The target is a rubredoxin-like domain-containing protein from Hymenobacteraceae, possibly just one domain of it. Its binding site combined an aromatic helix, a basic stretch beside it and an acidic loop.

Target sequence: MGNIIQASCTCGLESEQIFQGIGFQYYETRIRLEPAYCDLCGIVSGKDMGKNFCKCPKCRKKMKFYYEGLEADDNEDSDFPSSEYLESKEHWHCPKCKDENLIFGSMGCWD

Starting binder, a 68-residue minibinder: NEEERVVALLRRAEERHVRMARRLPDPERARRMVALIREFFDEMEREYREEVRRNGPSSRFLFIILHV

Backbone model:
């Protein structure tokens, strides 16, 4: 259902655990967490993608979701599985070192 | 057409999640969860069709939602 993930980078960045995606509890709460980052503070955290504006806990400026960087047109009949977009790449933008070195590790599943 | 293609994608996701909910060990919880899932997807279809009437069919509006 949903995944428990943690972002990490060789530069030393390590996020808290993020209860990512859609488990059964989503249909009760309507809260869907996805990873987002703040380039100013070098932070990755889970934010509710249902909100129009998700703030960095440190500087209060808008965070950017990792799914926003995905190209929706990489093929026209692409059925991007909802919770599986994080598996489409091995390395992601790191807001601390600014390189493509961040990874998302799976720590288990949640309902 | 594009509108109907998107709705078909929503309904496939709905049925996938309904199948998973029916495997819950408590039958009462399973029935309630199926009802919540169906209500959610009915709402999503209504919202999508309303968006299409206002702004035309855009798969980018539903990209975030369909990453369910």
């Amino acid at each position: 259902m949903g995944n428990i993930i943690q972002a990490s980078c060789t530069c030393g960045l390590e996020s808290e655990q993020i209860f990512q995606g859609i488990g059964f509890q989503y249909y009760e709460t309507r809260i869907r967490l996805e990873p987002a980052y703040c380039d100013l503070c070098g932070i990755v955290s889970g934010k509710d993608m249902g909100k129009n504006f998700c703030k960095c806990p440190k500087c209060r400026k808008k965070m950017k979701f990792y799914y926003e960087g995905l190209e929706a047109d990489d093929n026209e009949d692409s059925d991007f599985p909802s919770s599986e977009y994080l598996e489409s790449k091995e390395h992601w933008h790191c807001p601390k070192c600014k390189d493509e070195n961040l990874i998302f590790g799976s720590m288990g599943c949640w309902d | 057409n594009e509108e109907e293609r998107v709705v078909a994608l929503l309904r496939r996701a709905e049925e996938r999640h309904v199948r998973m909910a029916r495997r819950l060990p408590d039958p009462e919880r399973a029935r309630r969860m199926v009802a919540l899932i169906r209500e959610f997807f009915d709402e999503m279809e209504r919202e999508y069709r309303e968006e299409v009437r206002r702004n035309g069919p855009s798969s980018r509006f539903l990209f975030i939602i369909l990453h369910v």

All structures and binding outcomes here were predicted by computer, not measured. Initially, the binder's first two helices enclosed target F24 and Y27, binder E43 formed a salt bridge with target R30, and the binder's tail reached target I22 and R32.

## Design 1

E2R+V68M raised predicted affinity and became the current lead. In binder helix 1, E2 had no steady partner, whereas R2 lay against target E76. At the tail, M68 touched target I22 as valine had. Positive charge plausibly suited the acidic loop, though neither mutation was tested alone.

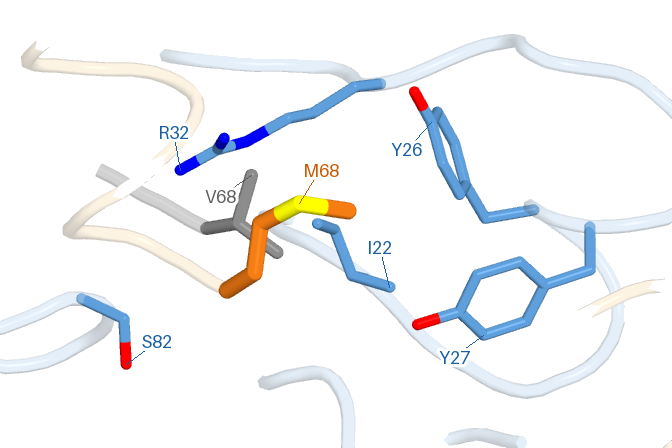
V68M near target I22, Y26 and R32, with the old side chain gray, the new one orange and target residues blue. The close-ups each come from a single predicted structure, whose polar contacts are dashed; only those that persist from model to model count as bonds in the text.

## Design 2

R5Y+M33D+E43Q was computed to be strongly unfavorable, and no reliable bound structure emerged. Binder R5 had lacked a steady partner, but M33 in helix 2 had nestled against target F24, Y27 and E28. Aspartate there may have put charge against aromatic rings and a like charge, while glutamine could not preserve the salt bridge from binder E43 to target R30.

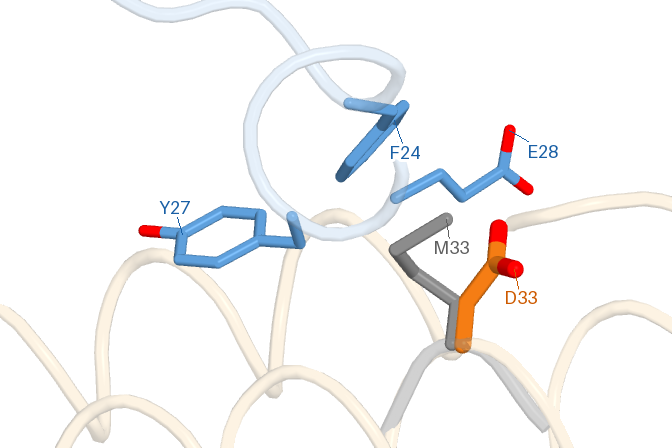
M33D overlaid on the earlier pose, beside target F24, Y27 and E28.

## Design 3

With L9R, computed binding went up, and the mutation joined the current lead. In helix 1, leucine had grazed target D79; arginine only brushed target D73 and N75, while binder R5 settled against target E76. General attraction to the acidic loop seemed likelier than any specific bond.

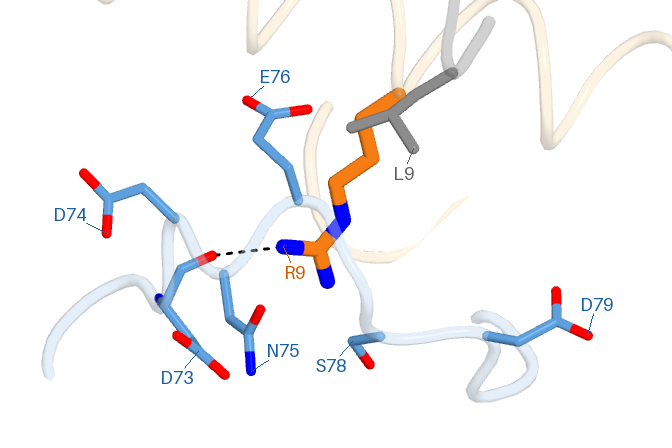
L9R beside target D73, N75, E76 and D79.

## Design 4

F41H was predicted to bind more weakly. In helix 2, packing against target Y27 gave way to a hydrogen bond with it. Binder R5 also left target E76, and binder H67 lost its backbone hydrogen bond to target R32. The new bond apparently did not repay these losses.

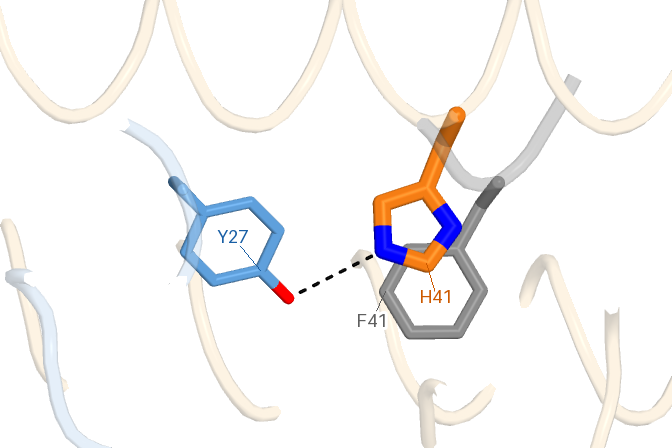
F41H next to target Y27.

## Design 5

For H17Y+M33I+F40W, predicted affinity fell. Binder H17 in helix 1 had hydrogen-bonded to target Y27, which tyrosine merely skimmed, and I33 lost methionine's contact with the same ring. W40 added a hydrogen bond to target Y26, but the binder shifted, leaving target M49 and I22. The larger rings may have fitted poorly.

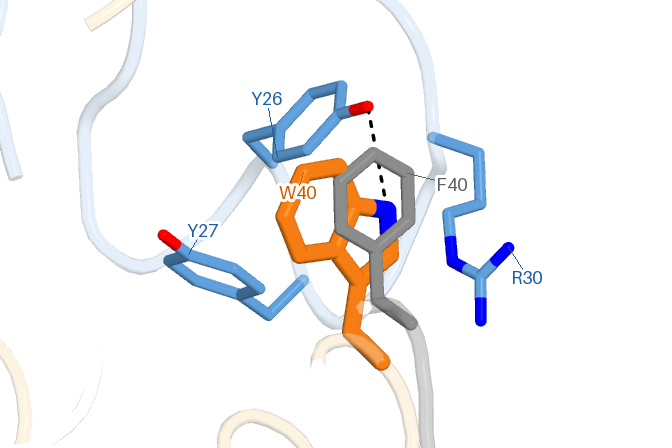
F40W among target Y26, Y27 and R30.

## Design 6

R5Q+A21L+R60E sent computed binding sharply down, leaving no trustworthy pose. Binder R5 had formed salt bridges with target D74 and E76, and A21 had rested on target F24. In helix 3, R60 had hydrogen-bonded to the target's M49 backbone and leaned on its Y67. Lost positive charge or crowding at the F24 ring could have been responsible.

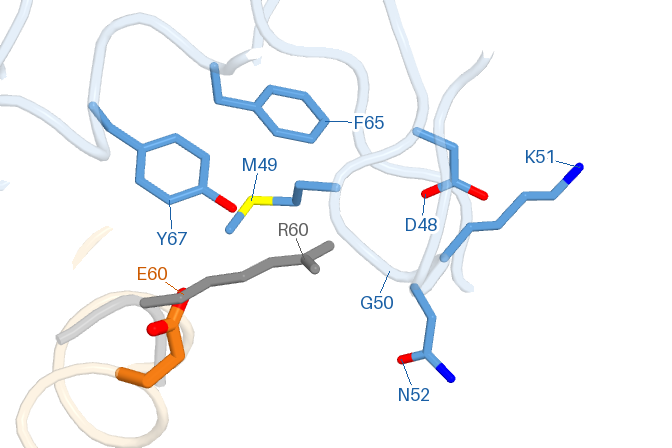
R60E near target M49, G50, N52 and Y67.

## Design 7

R12F+L24V+L66A was predicted to bind far more weakly. Binder R12 had grazed target E76, and phenylalanine found no steady partner. V24, in the loop after helix 1, still met target F24. As the binder moved, position 66 in helix 3 traded light contact with target A72 and D73 for target F80 and S83. The smaller side chains may have held the original placement poorly.

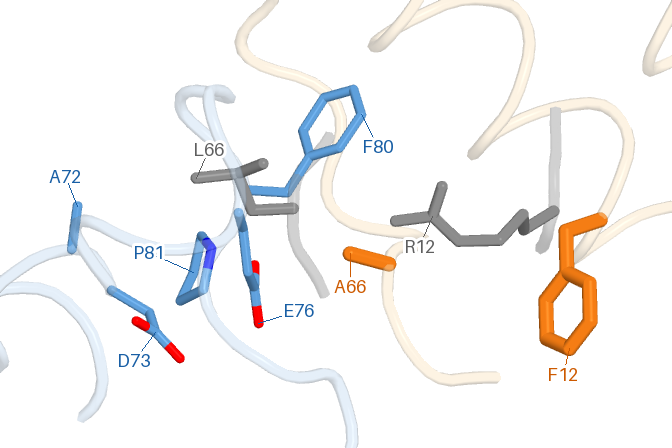
L66A and R12F near target A72, D73, E76 and F80.

## Design 8

Predicted affinity was lower with M33L+E43Y. Binder L33 kept target F24 and Y27 but no longer reached E28, and Y43 hardly met target R30. Losing methionine's reach, the salt bridge or both probably contributed.

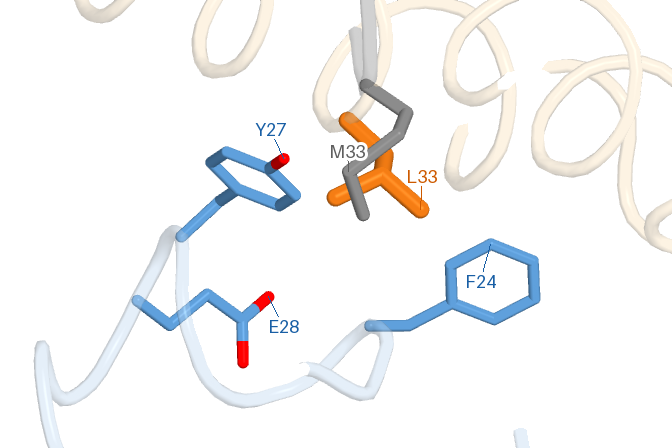
M33L against target F24, Y27 and E28.

## Design 9

M20Q+F41W+E43D was computed to be unfavorable. Binder Q20 in helix 1 kept methionine's contacts with target M1 and F24, but brought a polar group to these greasy partners. W41 exchanged packing on target Y27 for a hydrogen bond, and the pose changed. D43 lost target R30, perhaps because aspartate was too short.

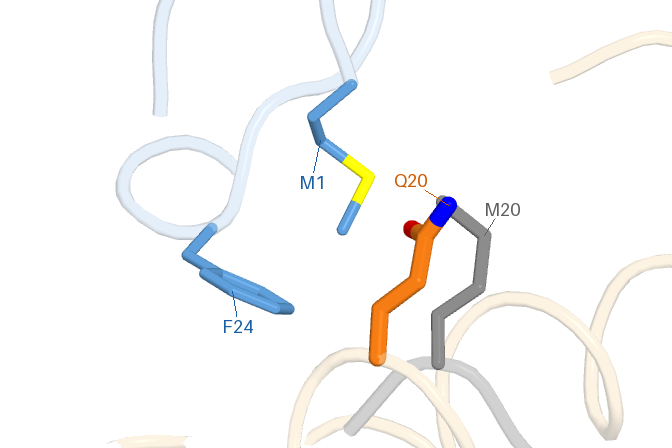
M20Q beside target M1 and F24.

## Design 10

L24M left predicted affinity essentially unchanged and was not kept. Methionine covered target F24 as leucine had, suggesting either nonpolar chain would serve. Binder H67 gained target F80, while binder R5 lost its packing on target E76.

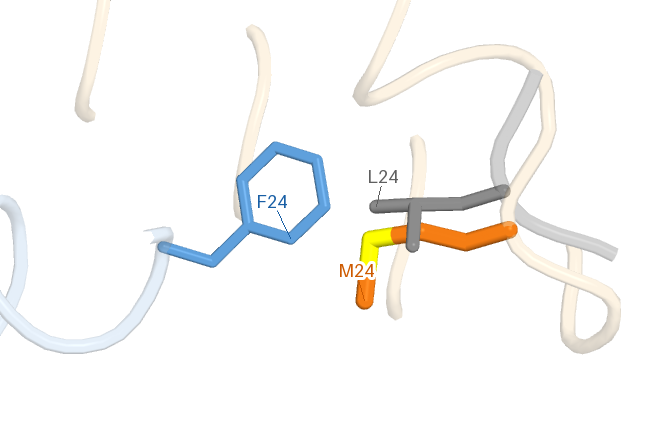
L24M against target F24.

## Design 11

With M33F+L62M, computed binding went down. Binder F33 retained target F24 and E28 but lost Y27, and M62 in helix 3 gave up leucine's contact with target A72. The binder shifted, separating its F63 from target Y67. A rigid ring may have fitted less readily than flexible methionine, though L62M could also explain the decline.

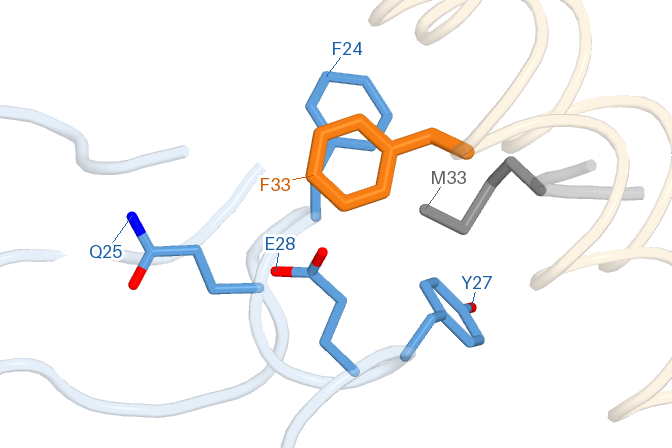
M33F near target F24, Y27 and E28.

## Design 12

F40H+H67N+M68Q lowered predicted affinity. Binder H40 kept target Y26 and Y27 but lost R30. In the tail, N67 swapped backbone hydrogen bonds to target R32 and S82 for one to S83, and Q68 only grazed target I22, where methionine had packed. A loosened tail was one possible cause.

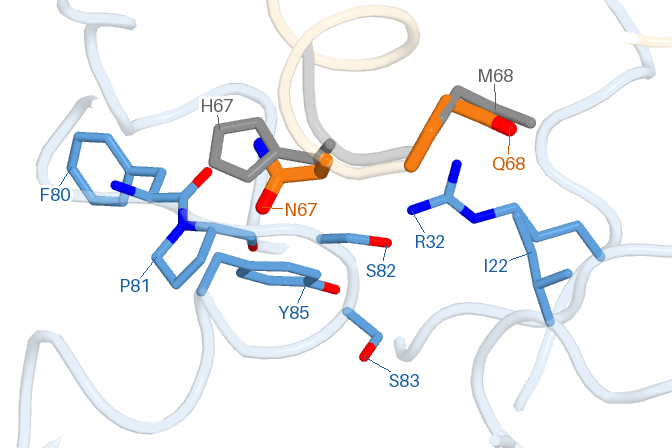
H67N and M68Q near target I22, R32, S82 and S83.

## Design 13

After L24Y, predicted affinity fell steeply, and the complex could not be modelled with confidence. Leucine had rested on target F24. Since methionine was tolerated, tyrosine's bulk or hydroxyl group was the likely problem.

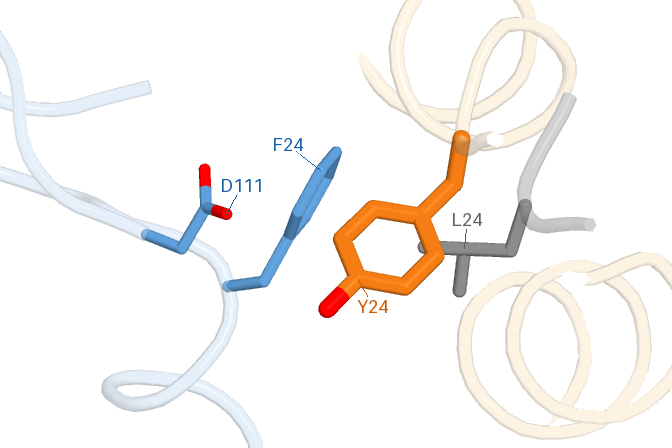
L24Y near target F24 and D111.

## Design 14

F40H alone was predicted to bind more tightly and became the current lead. Histidine preserved phenylalanine's packing on target Y26, Y27 and R30 while adding hydrogen bonds to Y26 and R30. A small polar ring seemed to suit this partly polar surface, pointing to the tail mutations as the trouble in design 12.

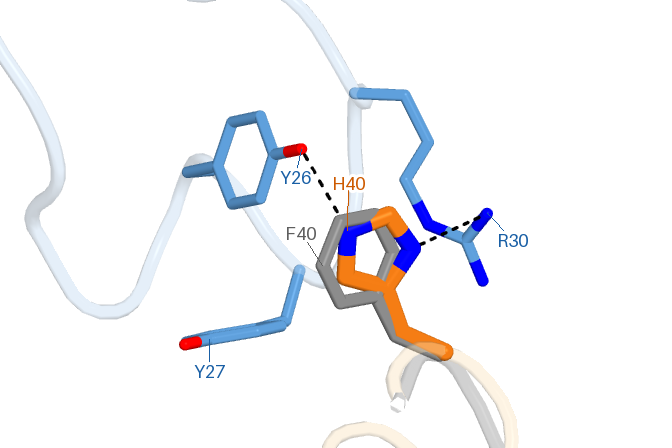
F40H among target Y26, Y27 and R30.

## Design 15

M68Q was computed to be unfavorable. Packing on target I22 dwindled to a glancing contact, and the binder shifted. Its R2 and R5 lost salt bridges to target D74, and its H40 lost the hydrogen bond to target Y26. A nonpolar final residue apparently helped seat the whole binder.

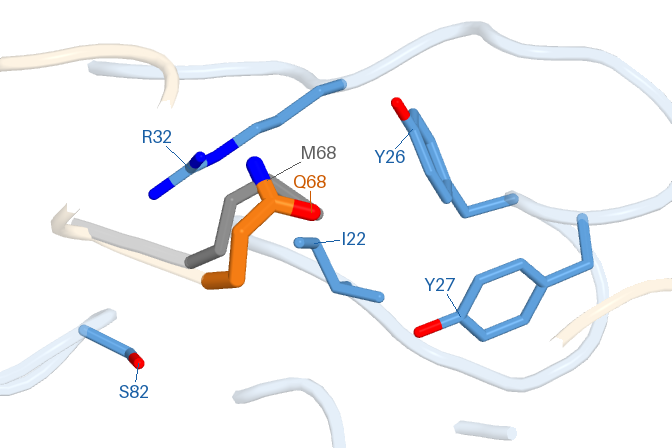
M68Q near target I22, R32 and S82.

## Design 16

S59K made no appreciable difference to computed binding, so the current lead stood. In helix 3, serine had no steady partner, whereas lysine hydrogen-bonded to the backbone of target E68 and L70. The cost of shedding water and immobilizing a long chain may have offset those bonds.

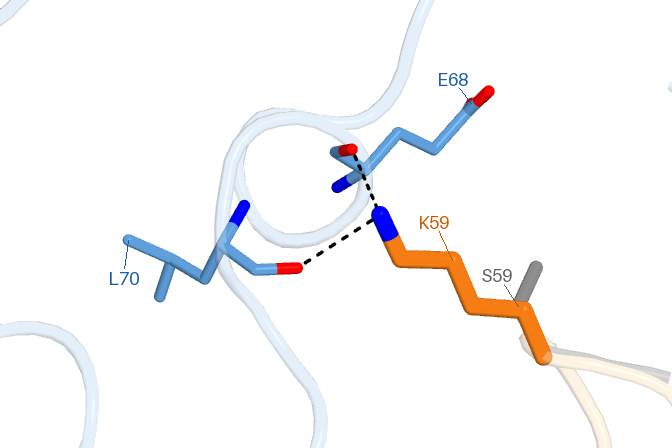
S59K beside target E68 and L70.

## Design 17

Predicted affinity was much lower with L66I. Leucine had lain against target A72 and D74; isoleucine only brushed target S82. The pose moved, breaking the bridges from binder R2 and R5 to target D74 and the bond from binder R60 to the target's M49 backbone. Branching nearer the backbone probably spoiled the fit.

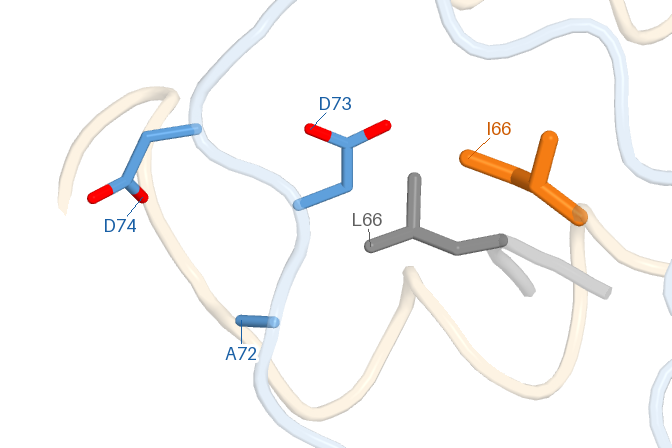
L66I near target A72, D73 and D74.

## Design 18

R12Y+S59K+I64M held computed binding about level and was not adopted. Binder position 12 traded a hydrogen bond to the target's E76 backbone for packing on its F80. K59 again bonded to target E68 and L70, and M64 in helix 3 kept isoleucine's contacts with target R32 and M49. Gains and losses may have balanced.

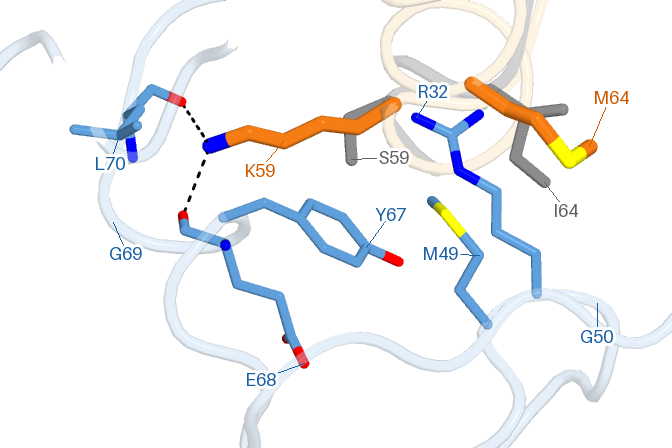
I64M and S59K near target R32, M49, E68 and L70.

## Design 19

With F41H+S59K+I64M, predicted affinity rose, making this the current lead. Binder H41 both hydrogen-bonded to and packed against target Y27, while K59 and M64 behaved as in design 18. Binder F63 gained target E71 and A72, although binder H67 lost target S82. F41H had been unfavorable alone in design 4, so its effect may have depended on the neighboring H40 or the helix 3 mutations.

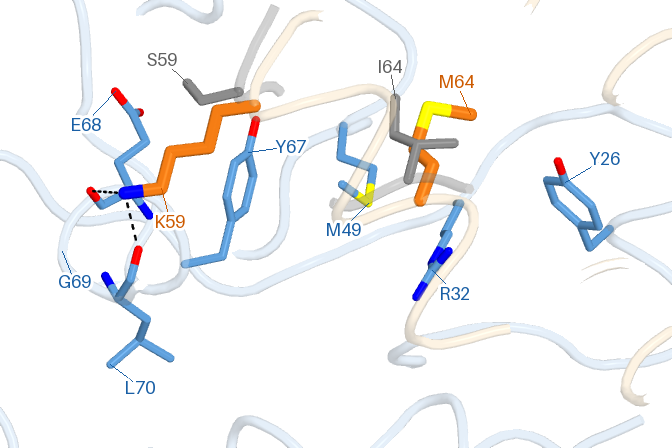
I64M and S59K near target R32, M49, Y67, E68 and L70.

## What the predictions favor

Design 19 was the best overall, with a confidently modelled interface and far higher predicted affinity than the start. It carried E2R+L9R+F40H+F41H+S59K+I64M+V68M.

Final sequence: NREERVVARLRRAEERHVRMARRLPDPERARRMVALIREHHDEMEREYREEVRRNGPSKRFLFMILHM

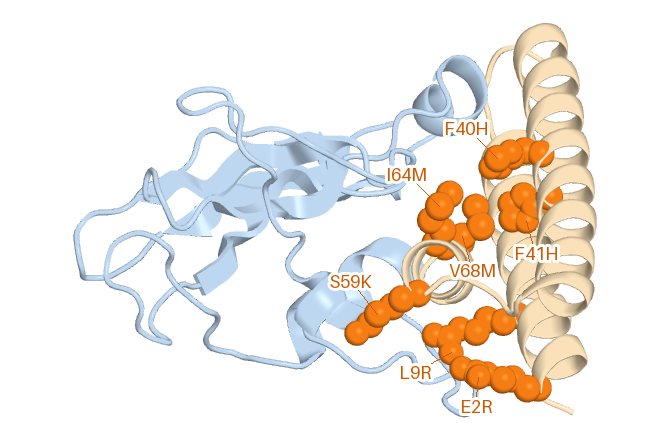
The final complex, with the target pale blue, the binder pale orange and side chains differing from the start as orange spheres.

The predictions favored surrounding target F24 and Y27 with nonpolar binder residues: M20, A21, leucine or methionine at 24, M33 and I37. Histidines at binder 17 and 40 combined packing with hydrogen bonds to the target's tyrosines, while histidine at 41 was favored only alongside other mutations. Binder E43 paired with target R30.

Arginines at binder 2, 5 and 9 complemented the target's acidic D73, D74 and E84. Binder R60, F63 and M64 covered the surface around target M49 and Y67, L66 fitted against target A72 and D74, and M68 held target I22.

The clearest things to avoid were tyrosine at binder 24, isoleucine at 66 and glutamine at 68. Every design replacing binder M33 or E43 also had lower predicted affinity, though each carried other mutations. Added hydrogen bonds tended to be favorable only when the surrounding packing survived.